# Nanobody mutations against an archaeal SRP54 helical bundle

The target is the helical bundle domain of an archaeal SRP54 protein, part of the signal recognition particle that directs newly made proteins to membranes. The site is a largely helical surface on which nonpolar side chains are interspersed with polar and charged ones.

Target sequence: MALEGLSRGIFRSLGFLRSKRRLDEDELKEMTKSLRRALQEADFNVRQTKEIVERLEDRMREEEPRPGLDLQTHAMNILYMELV

Starting nanobody (VHH): QVQLVESGGGSVQAGGSLRLSCAASGVISSIDTMGWFRQAPGKQREFVAAISRSGDLTYYADSVKGRFTITRDNAKNTMYLQMDSLKPEDTAVYYCNALASDAGGYLRAYWGQGTQVTVSS

Predicted starting complex, target first:
């Protein structure tokens, strides 16, 4: 059973985006570092963790949110699509 | 593993309210975060709201904040989305979601089949 920390970790990592319209590289790295830690602390598979975090980072760097879409929602969409 | 069934969708006039339900069954103990996404015609599925396992942390997309409320009743293994002050742009198929751990320690996303919400001007 995953620890309560997973939900808190995801919300903390992506909650970082709530007030932001864009991320610089340092902010992106800080967000993904936080997410990686949350997944590791919840004891999820190491390879999956690495892959999810790297793909999220890459897509956040490469893809702009659609007009009207907040950055946090954009990140949540990417994260969920990478869980297939 | 985990099955999710949405209900409560329908048609309503702008300014109205609806309450969606998502009943979970299967390996309930593996479920952590639950949430709602929606997909409007011609658009990609987008995040609406999420709620932590205990229900003490909630998260909303800016477009619904202040109008939608996500709650969770763990005794009934059911999550809810109270949608108030509905607008035509809220028209979409709404999907419930659960993040859960599988037997191999992999994080998985489970989805319901969706419920239609239509808001008329």
């Amino acid at each position: 059973m995953a620890l309560e920390g997973l939900s808190r970790g995801i919300f903390r990592s992506l909650g970082f985006l709530r007030s932001k319209r864009r991320l610089d590289e340092d902010e992106l790295k800080e967000m993904t570092k936080s997410l990686r830690r949350a997944l590791q602390e919840a004891d999820f598979n190491v390879r999956q963790t690495k892959e999810i975090v790297e793909r999220l980072e890459d897509r956040m760097r490469e893809e702009e949110p659609r007009p009207g879409l907040d950055l946090q929602t954009h990140a949540m969409n990417i994260l969920y699509m990478e869980l297939v | 593993q985990v099955q999710l069934v949405e209900s409560g969708g329908g048609s309503v006039q702008a300014g109205g309210s609806l309450r969606l339900s998502c009943a979970a069954s299967g390996v309930i103990s593996s479920i952590d975060t639950m949430g709602w996404f929606r997909q409007a015609p011609g658009k990609q599925r987008e995040f609406v709201a999420a709620i932590s396992r205990s229900g003490d942390l909630t998260y909303y997309a800016d477009s619904v904040k202040g109008r939608f409320t996500i709650t969770r009743d763990n005794a009934k293994n059911t999550m809810y989305l109270q949608m108030d002050s509905l607008k035509p742009e809220d028209t979409a198929v709404y999907y419930c979601n659960a993040l859960a751990s599988d037997a191999g320690g992999y994080l998985r996303a489970y989805w319901g089949q969706g419920t239609q919400v239509t808001v008329s001007s």

Residues are numbered sequentially along each chain, not by an antibody scheme. All structures and binding effects are computed estimates, and none has been tested experimentally. Mutations always refer to the nanobody, and each trial is compared with the parent sequence, the best design up to that point.

## 1. R53E

Binding to the target is assessed for R53E, and the variant is predicted to bind far less strongly than the parent sequence. R53, in CDR2, only grazes target E4 and S7, yet with glutamate there no reliable complex is obtained. Repulsion from E4 is a plausible cause. The mutation is discarded.

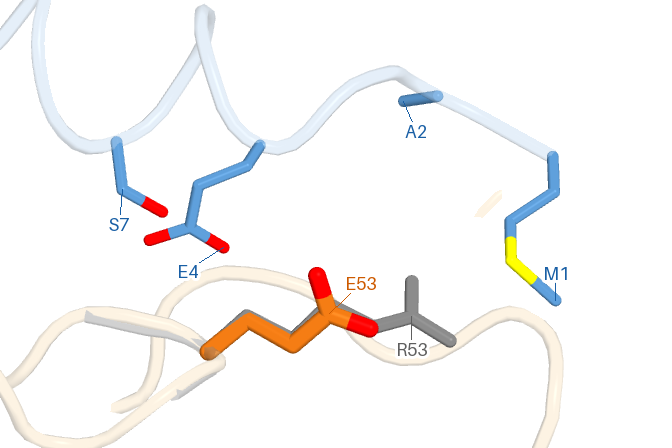
R53E laid onto the parent pose near target E4 and S7, with the old side chain gray, the new one orange and target residues blue. Throughout, dashed lines are the polar contacts of just the one model drawn; some don't hold up in repeat predictions, and the text doesn't count them.

## 2. Y59F+G105R

Computed against the parent sequence, Y59F+G105R is positive for binding. In CDR2, Y59 lies against target F11 and hydrogen-bonds to Q72. Phenylalanine gives up that bond but extends its contacts to L14, G15 and M76, a patch suited to a nonpolar ring.

In CDR3, R105 keeps the backbone hydrogen bond that glycine makes to target N45, while adding contact with F44 and hydrogen bonds to the backbone of A42 and D43. Either mutation could account for the gain, and both are carried forward.

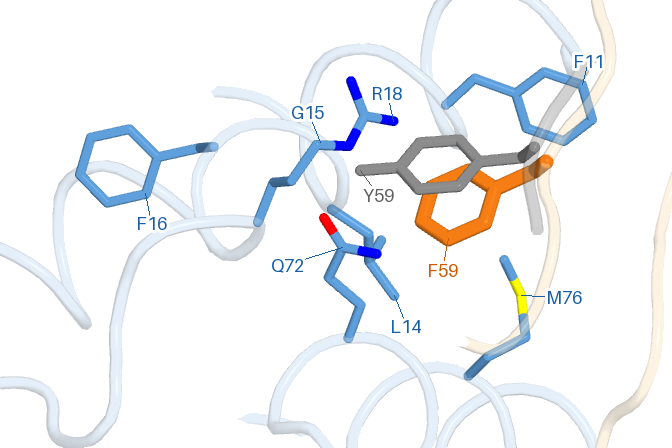
Y59F among target F11, L14, G15, Q72 and M76.

## 3. R105Y+A109F

The R105Y+A109F variant shows much poorer predicted binding, with no dependable placement on the target. Tyrosine cannot reproduce arginine's multiple hydrogen-bond donors at target A42 and D43. Phenylalanine also adds bulk at CDR3 position 109, where alanine only brushes target L83. Neither is retained.

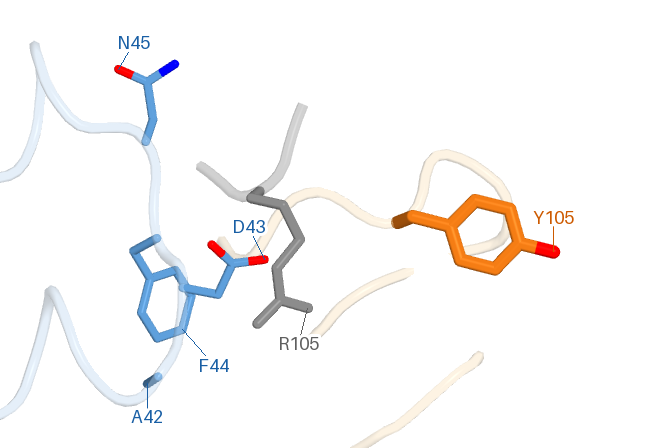
R105Y laid onto the parent pose beside target A42, D43, F44 and N45.

## 4. R105Y+A109G

R105Y+A109G is expected to bind far less strongly than the parent sequence, and its complex is again unresolved. Since both a large and a minimal residue at 109 fare badly alongside R105Y, the shared loss of arginine is the simplest explanation, although position 109 may also need alanine. The pair is dropped.

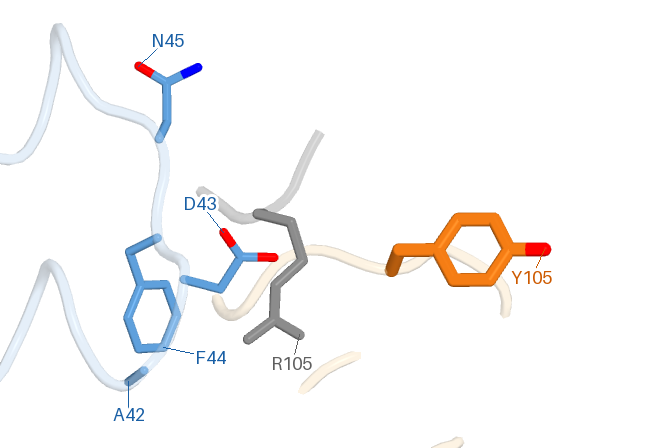
R105Y from this trial laid onto the parent pose at target residues A42 to N45.

## 5. L57Q+T58V

The computed outcome of L57Q+T58V is strongly negative for binding, and no credible binding mode emerges. In CDR2, L57 rests on target R8 and F11, while T58 hardly reaches F11. Polar glutamine may cover that aromatic ring poorly, but an effect of valine on the loop cannot be excluded. The parent sequence stands.

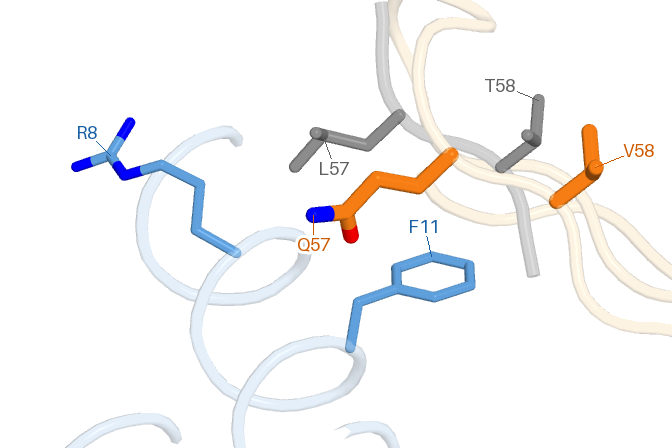
L57Q+T58V next to target R8 and F11.

## 6. L57M+Y106T

L57M+Y106T shows essentially unchanged predicted binding. Methionine preserves leucine's contacts with target R8 and F11, consistent with a preference for a nonpolar side chain. In CDR3, threonine largely loses the contacts of Y106 with target N45 and Q48, including a hydrogen bond to N45, so the tyrosine appears dispensable. The variant is not adopted.

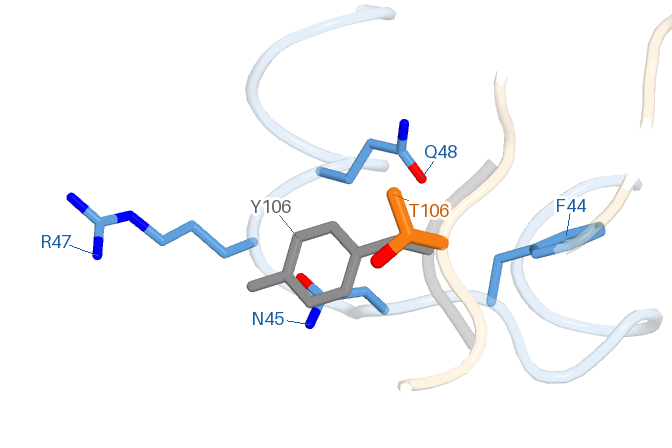
Y106T near target F44, N45 and Q48.

## 7. Y106N+L107I

Y106N+L107I is predicted to bind more strongly than the parent sequence. N106 still touches target N45, without tyrosine's hydrogen bond or its contact with Q48. I107 retains leucine's contacts with target L6, F44 and L83 and its backbone hydrogen bond to Q48, and also reaches L39.

Elsewhere, nanobody L99 gains contact with target L6, while nanobody D56 loses its salt bridge to target R8. A closer fit in the hydrophobic pocket may explain the gain, though the mutations are not tested separately. Both are carried forward.

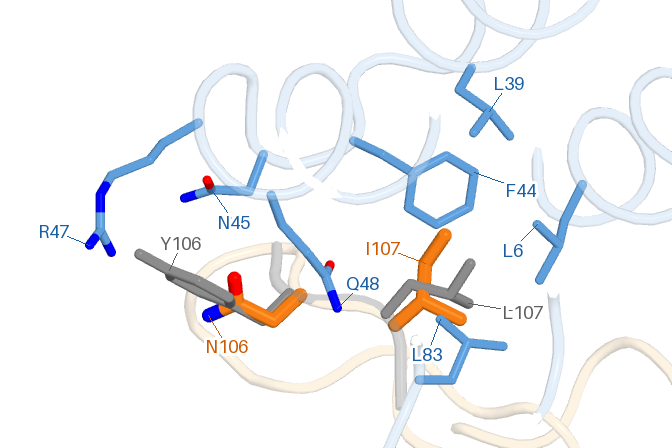
Y106N+L107I with target L6, L39, F44, N45, Q48 and L83.

## 8. T33P+F59H

Relative to the parent sequence, T33P+F59H is computed to be about flat for binding. In CDR1, proline trades threonine's hydrogen bond to target S7 for simple contact and stays against F11. H59 keeps F11 and hydrogen-bonds to Q72, but loses L14, G15 and M76. Polar and nonpolar contacts may offset each other here. The parent sequence is kept.

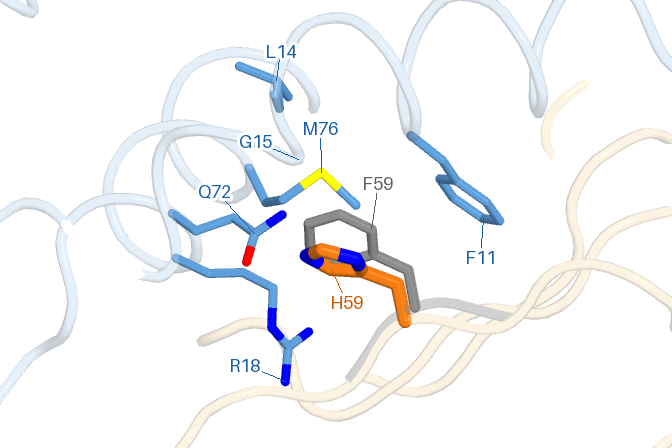
F59H with target F11, L14, G15, Q72 and M76.

## 9. S54H+R105Q

S54H+R105Q shows poorer modelled binding. In CDR2, histidine still hydrogen-bonds to target E4 but lacks the backbone bond made by S54. Q105 keeps the contact with target F44 and the backbone bond to N45, yet no longer bonds to A42 and D43. This fits a role for arginine, although S54H may share the cost. Both are discarded.

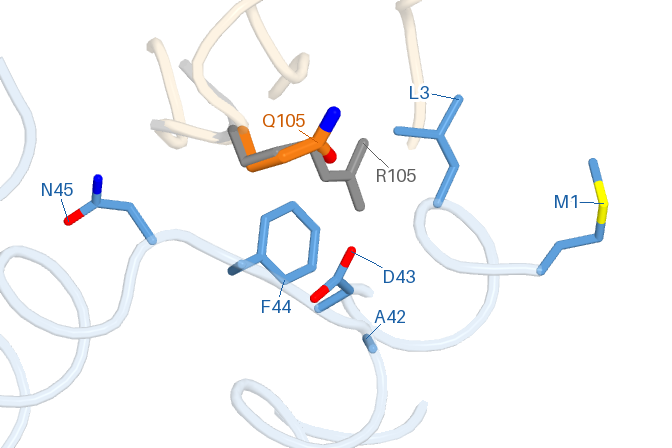
R105Q beside target A42, D43, F44 and N45.

## 10. T58W

T58W is predicted to bind far less strongly than the parent sequence. Threonine is only marginally in contact with target F11, and tryptophan finds no lasting partner. Meanwhile, nanobody S54 loses its hydrogen bonds to target E4, and nanobody F59 loses contact with target L14. The bulky ring probably disturbs how CDR2 sits, and it is not retained.

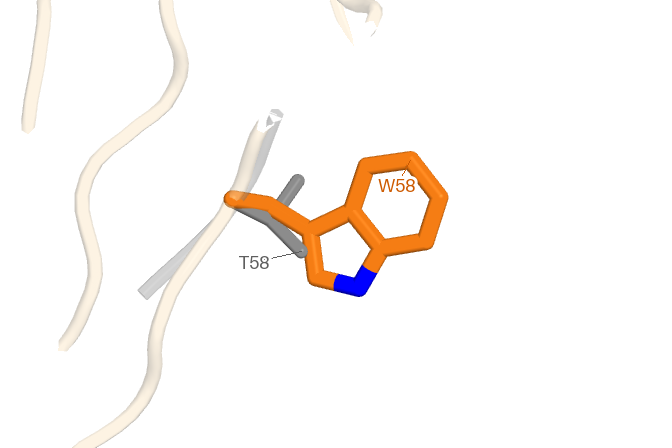
T58W with the parent nanobody laid onto the new pose, and no target residue close enough to be drawn.

## 11. D32R

The computed effect of D32R is positive for binding. In CDR1, D32 touches target L3 and L6 and hydrogen-bonds to S7 and the E4 backbone. Arginine keeps only the leucine contacts. Elsewhere, nanobody R105 gains a salt bridge to target D43, and nanobody N106 reaches target Q48.

The local contacts do not explain the gain, but replacing a negative charge with a positive one near acidic E4 may help. D32R joins the parent sequence.

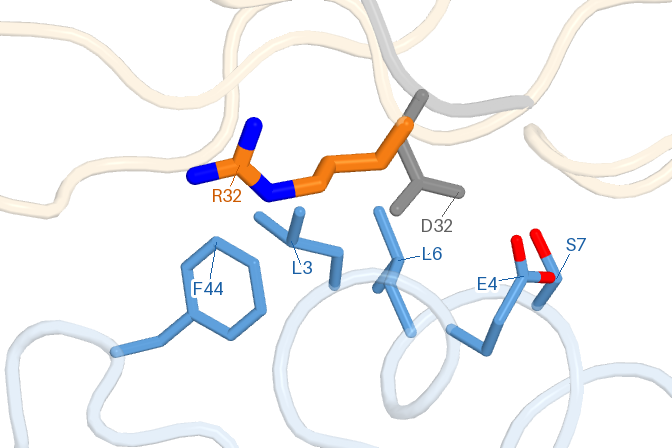
D32R near target L3, E4, L6 and S7.

## 12. I28T+S101V

I28T+S101V shows little change in predicted binding. CDR1 position 28 makes no persistent target contact with either residue. In CDR3, valine settles against target F44, which serine only skims, but nanobody R105 loses its salt bridge to target D43. These changes may cancel, and the pair is not adopted.

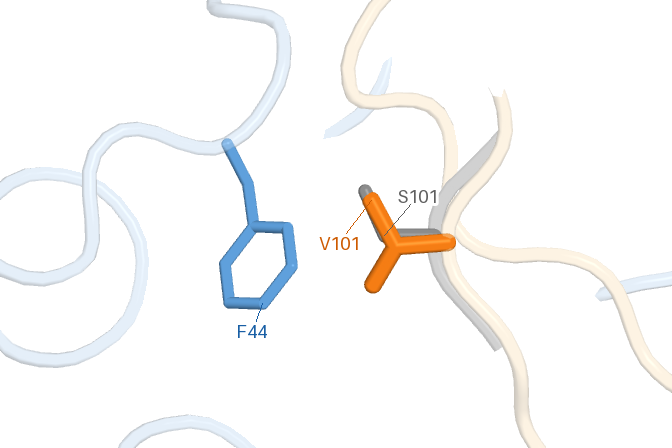
S101V beside target F44.

## 13. F59L+L99Y

F59L+L99Y is expected to bind far less strongly than the parent sequence, and cannot be placed reliably. Leucine removes the ring that spans target F11, L14 and M76. Tyrosine may crowd the space that L99, in CDR3, fills between target L6, Y80 and L83. Either could be responsible, and both are dropped.

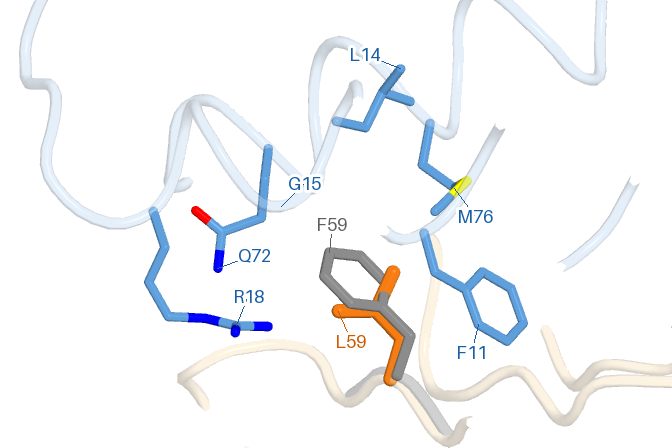
F59L laid onto the parent pose among target F11, L14, G15, Q72 and M76.

## 14. A50M+L99S

Compared with the parent sequence, A50M+L99S is computed to be strongly negative for binding, with no trustworthy complex. A50, in CDR2, lies against target F11, where methionine may not fit. Serine is probably too small and polar to replace L99 against target L6, Y80 and L83. Both substitutions at 99 thus accompany large losses, though neither is isolated. The parent sequence stands.

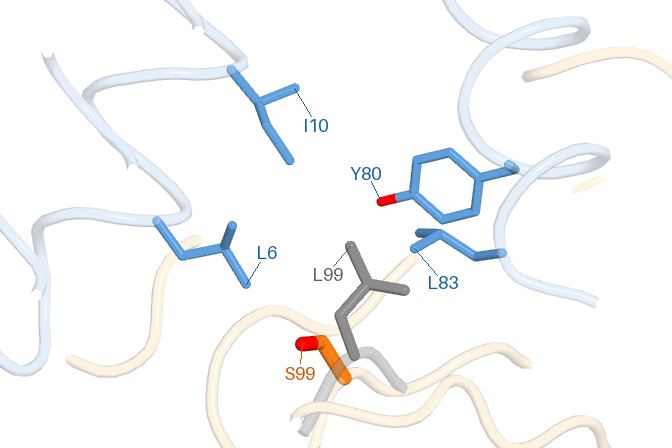
L99S laid onto the parent pose near target L6, I10, Y80 and L83.

## 15. N97T+S101V

N97T+S101V shows better predicted binding. In CDR3, threonine touches target Y80 as asparagine does, and its methyl group may suit the ring better. V101 again firms up the contact with target F44. Nanobody G104 gains a backbone hydrogen bond to target N45, and framework F47 gains contact with target T73, although the salt bridge from R105 to target D43 is lost.

Because S101V gives no gain alongside I28T, the benefit may lie in N97T or in the combination. Both are carried forward.

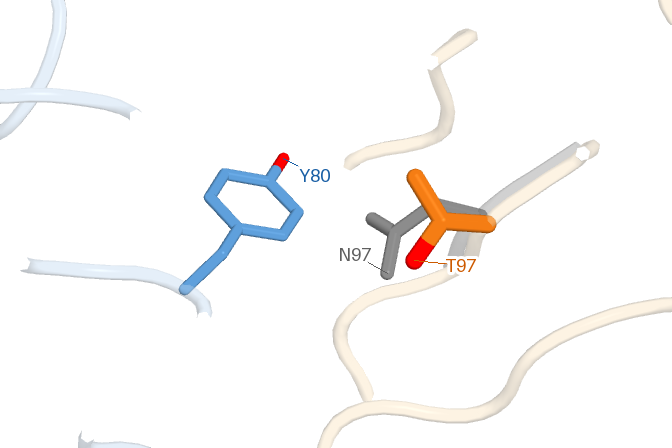
N97T beside target Y80.

## 16. R105K+A109F

R105K+A109F is predicted to bind far less strongly than the parent sequence, and its pose is uncertain. Lysine keeps the positive charge but lacks the guanidinium group that can bridge the backbone of target A42 and D43. Phenylalanine again replaces the small A109 near target L83, so the loss cannot be assigned to lysine alone. Neither is retained.

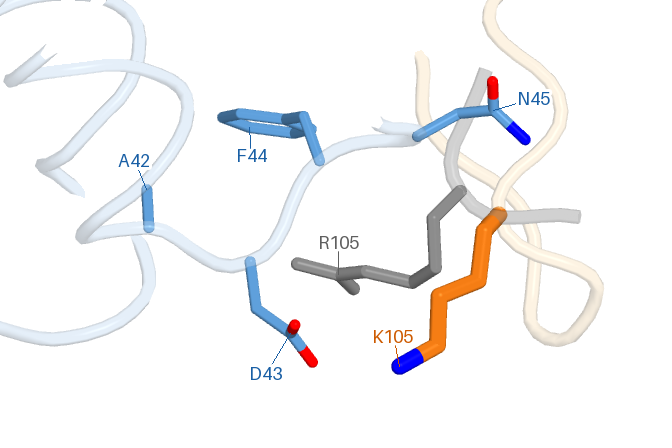
R105K laid onto the parent pose beside target A42, D43, F44 and N45.

## 17. N106P

The computed outcome of N106P is strongly negative for binding, with no reliable complex. N106 touches target N45 and Q48, and its neighbors R105 and I107 form backbone hydrogen bonds to those residues. Since tyrosine, threonine and asparagine are all accommodated, proline's constrained backbone is the likely problem. The mutation is discarded.

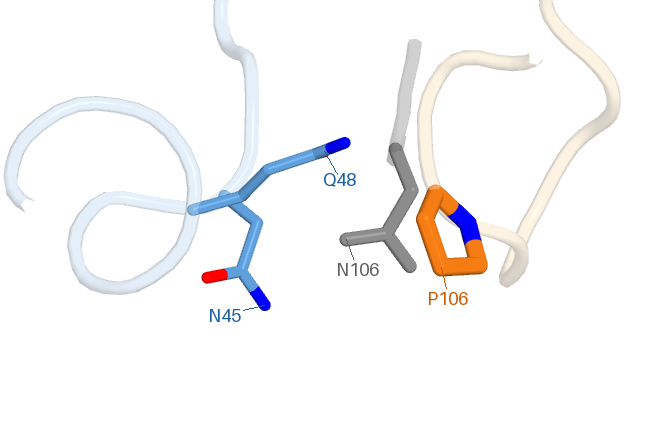
N106P laid onto the parent pose near target N45 and Q48.

## Final design and target preferences

The best design comes from trial 15 and carries D32R+Y59F+N97T+S101V+G105R+Y106N+L107I. It is predicted to bind far better than the starting nanobody, with a confidently modelled interface.

Final sequence: QVQLVESGGGSVQAGGSLRLSCAASGVISSIRTMGWFRQAPGKQREFVAAISRSGDLTFYADSVKGRFTITRDNAKNTMYLQMDSLKPEDTAVYYCTALAVDAGRNIRAYWGQGTQVTVSS

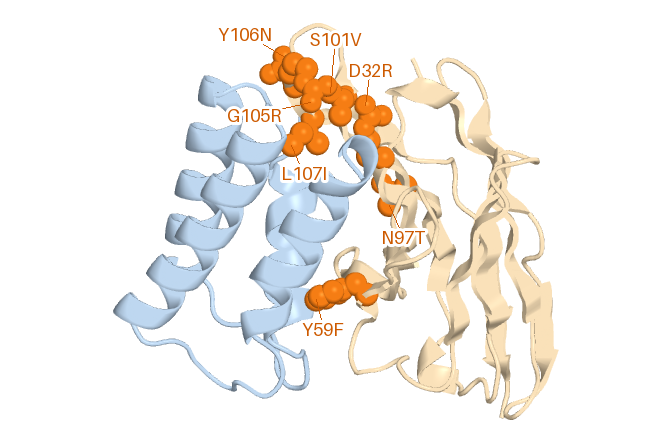
The final complex, with the target pale blue, the nanobody pale orange and side chains that differ from the start as orange spheres.

The predictions favor nonpolar cover for two regions of the target. Around target F11, the nanobody is suited by a ring at 59, leucine or methionine at 57, and a small residue at 50. Across target L6, L39, F44, Y80 and L83, the favored set is T97, L99, V101 and I107, supported by framework F37 and W111 against Y80.

At the polar margins, the predictions favor arginine at nanobody 105 for the backbone of target A42 and D43. Near target L3 and E4, they favor arginine at nanobody 32 and 53, with S54 supplying hydrogen bonds. Position 106 accepts varied side chains.

The clearest changes to avoid, each predicted to be costly on its own, are glutamate at 53, tryptophan at 58 and proline at 106. Replacing L99, R105 or A109, enlarging A50, or placing glutamine at 57 or leucine at 59 also looks unfavorable, although that evidence comes only from paired mutations.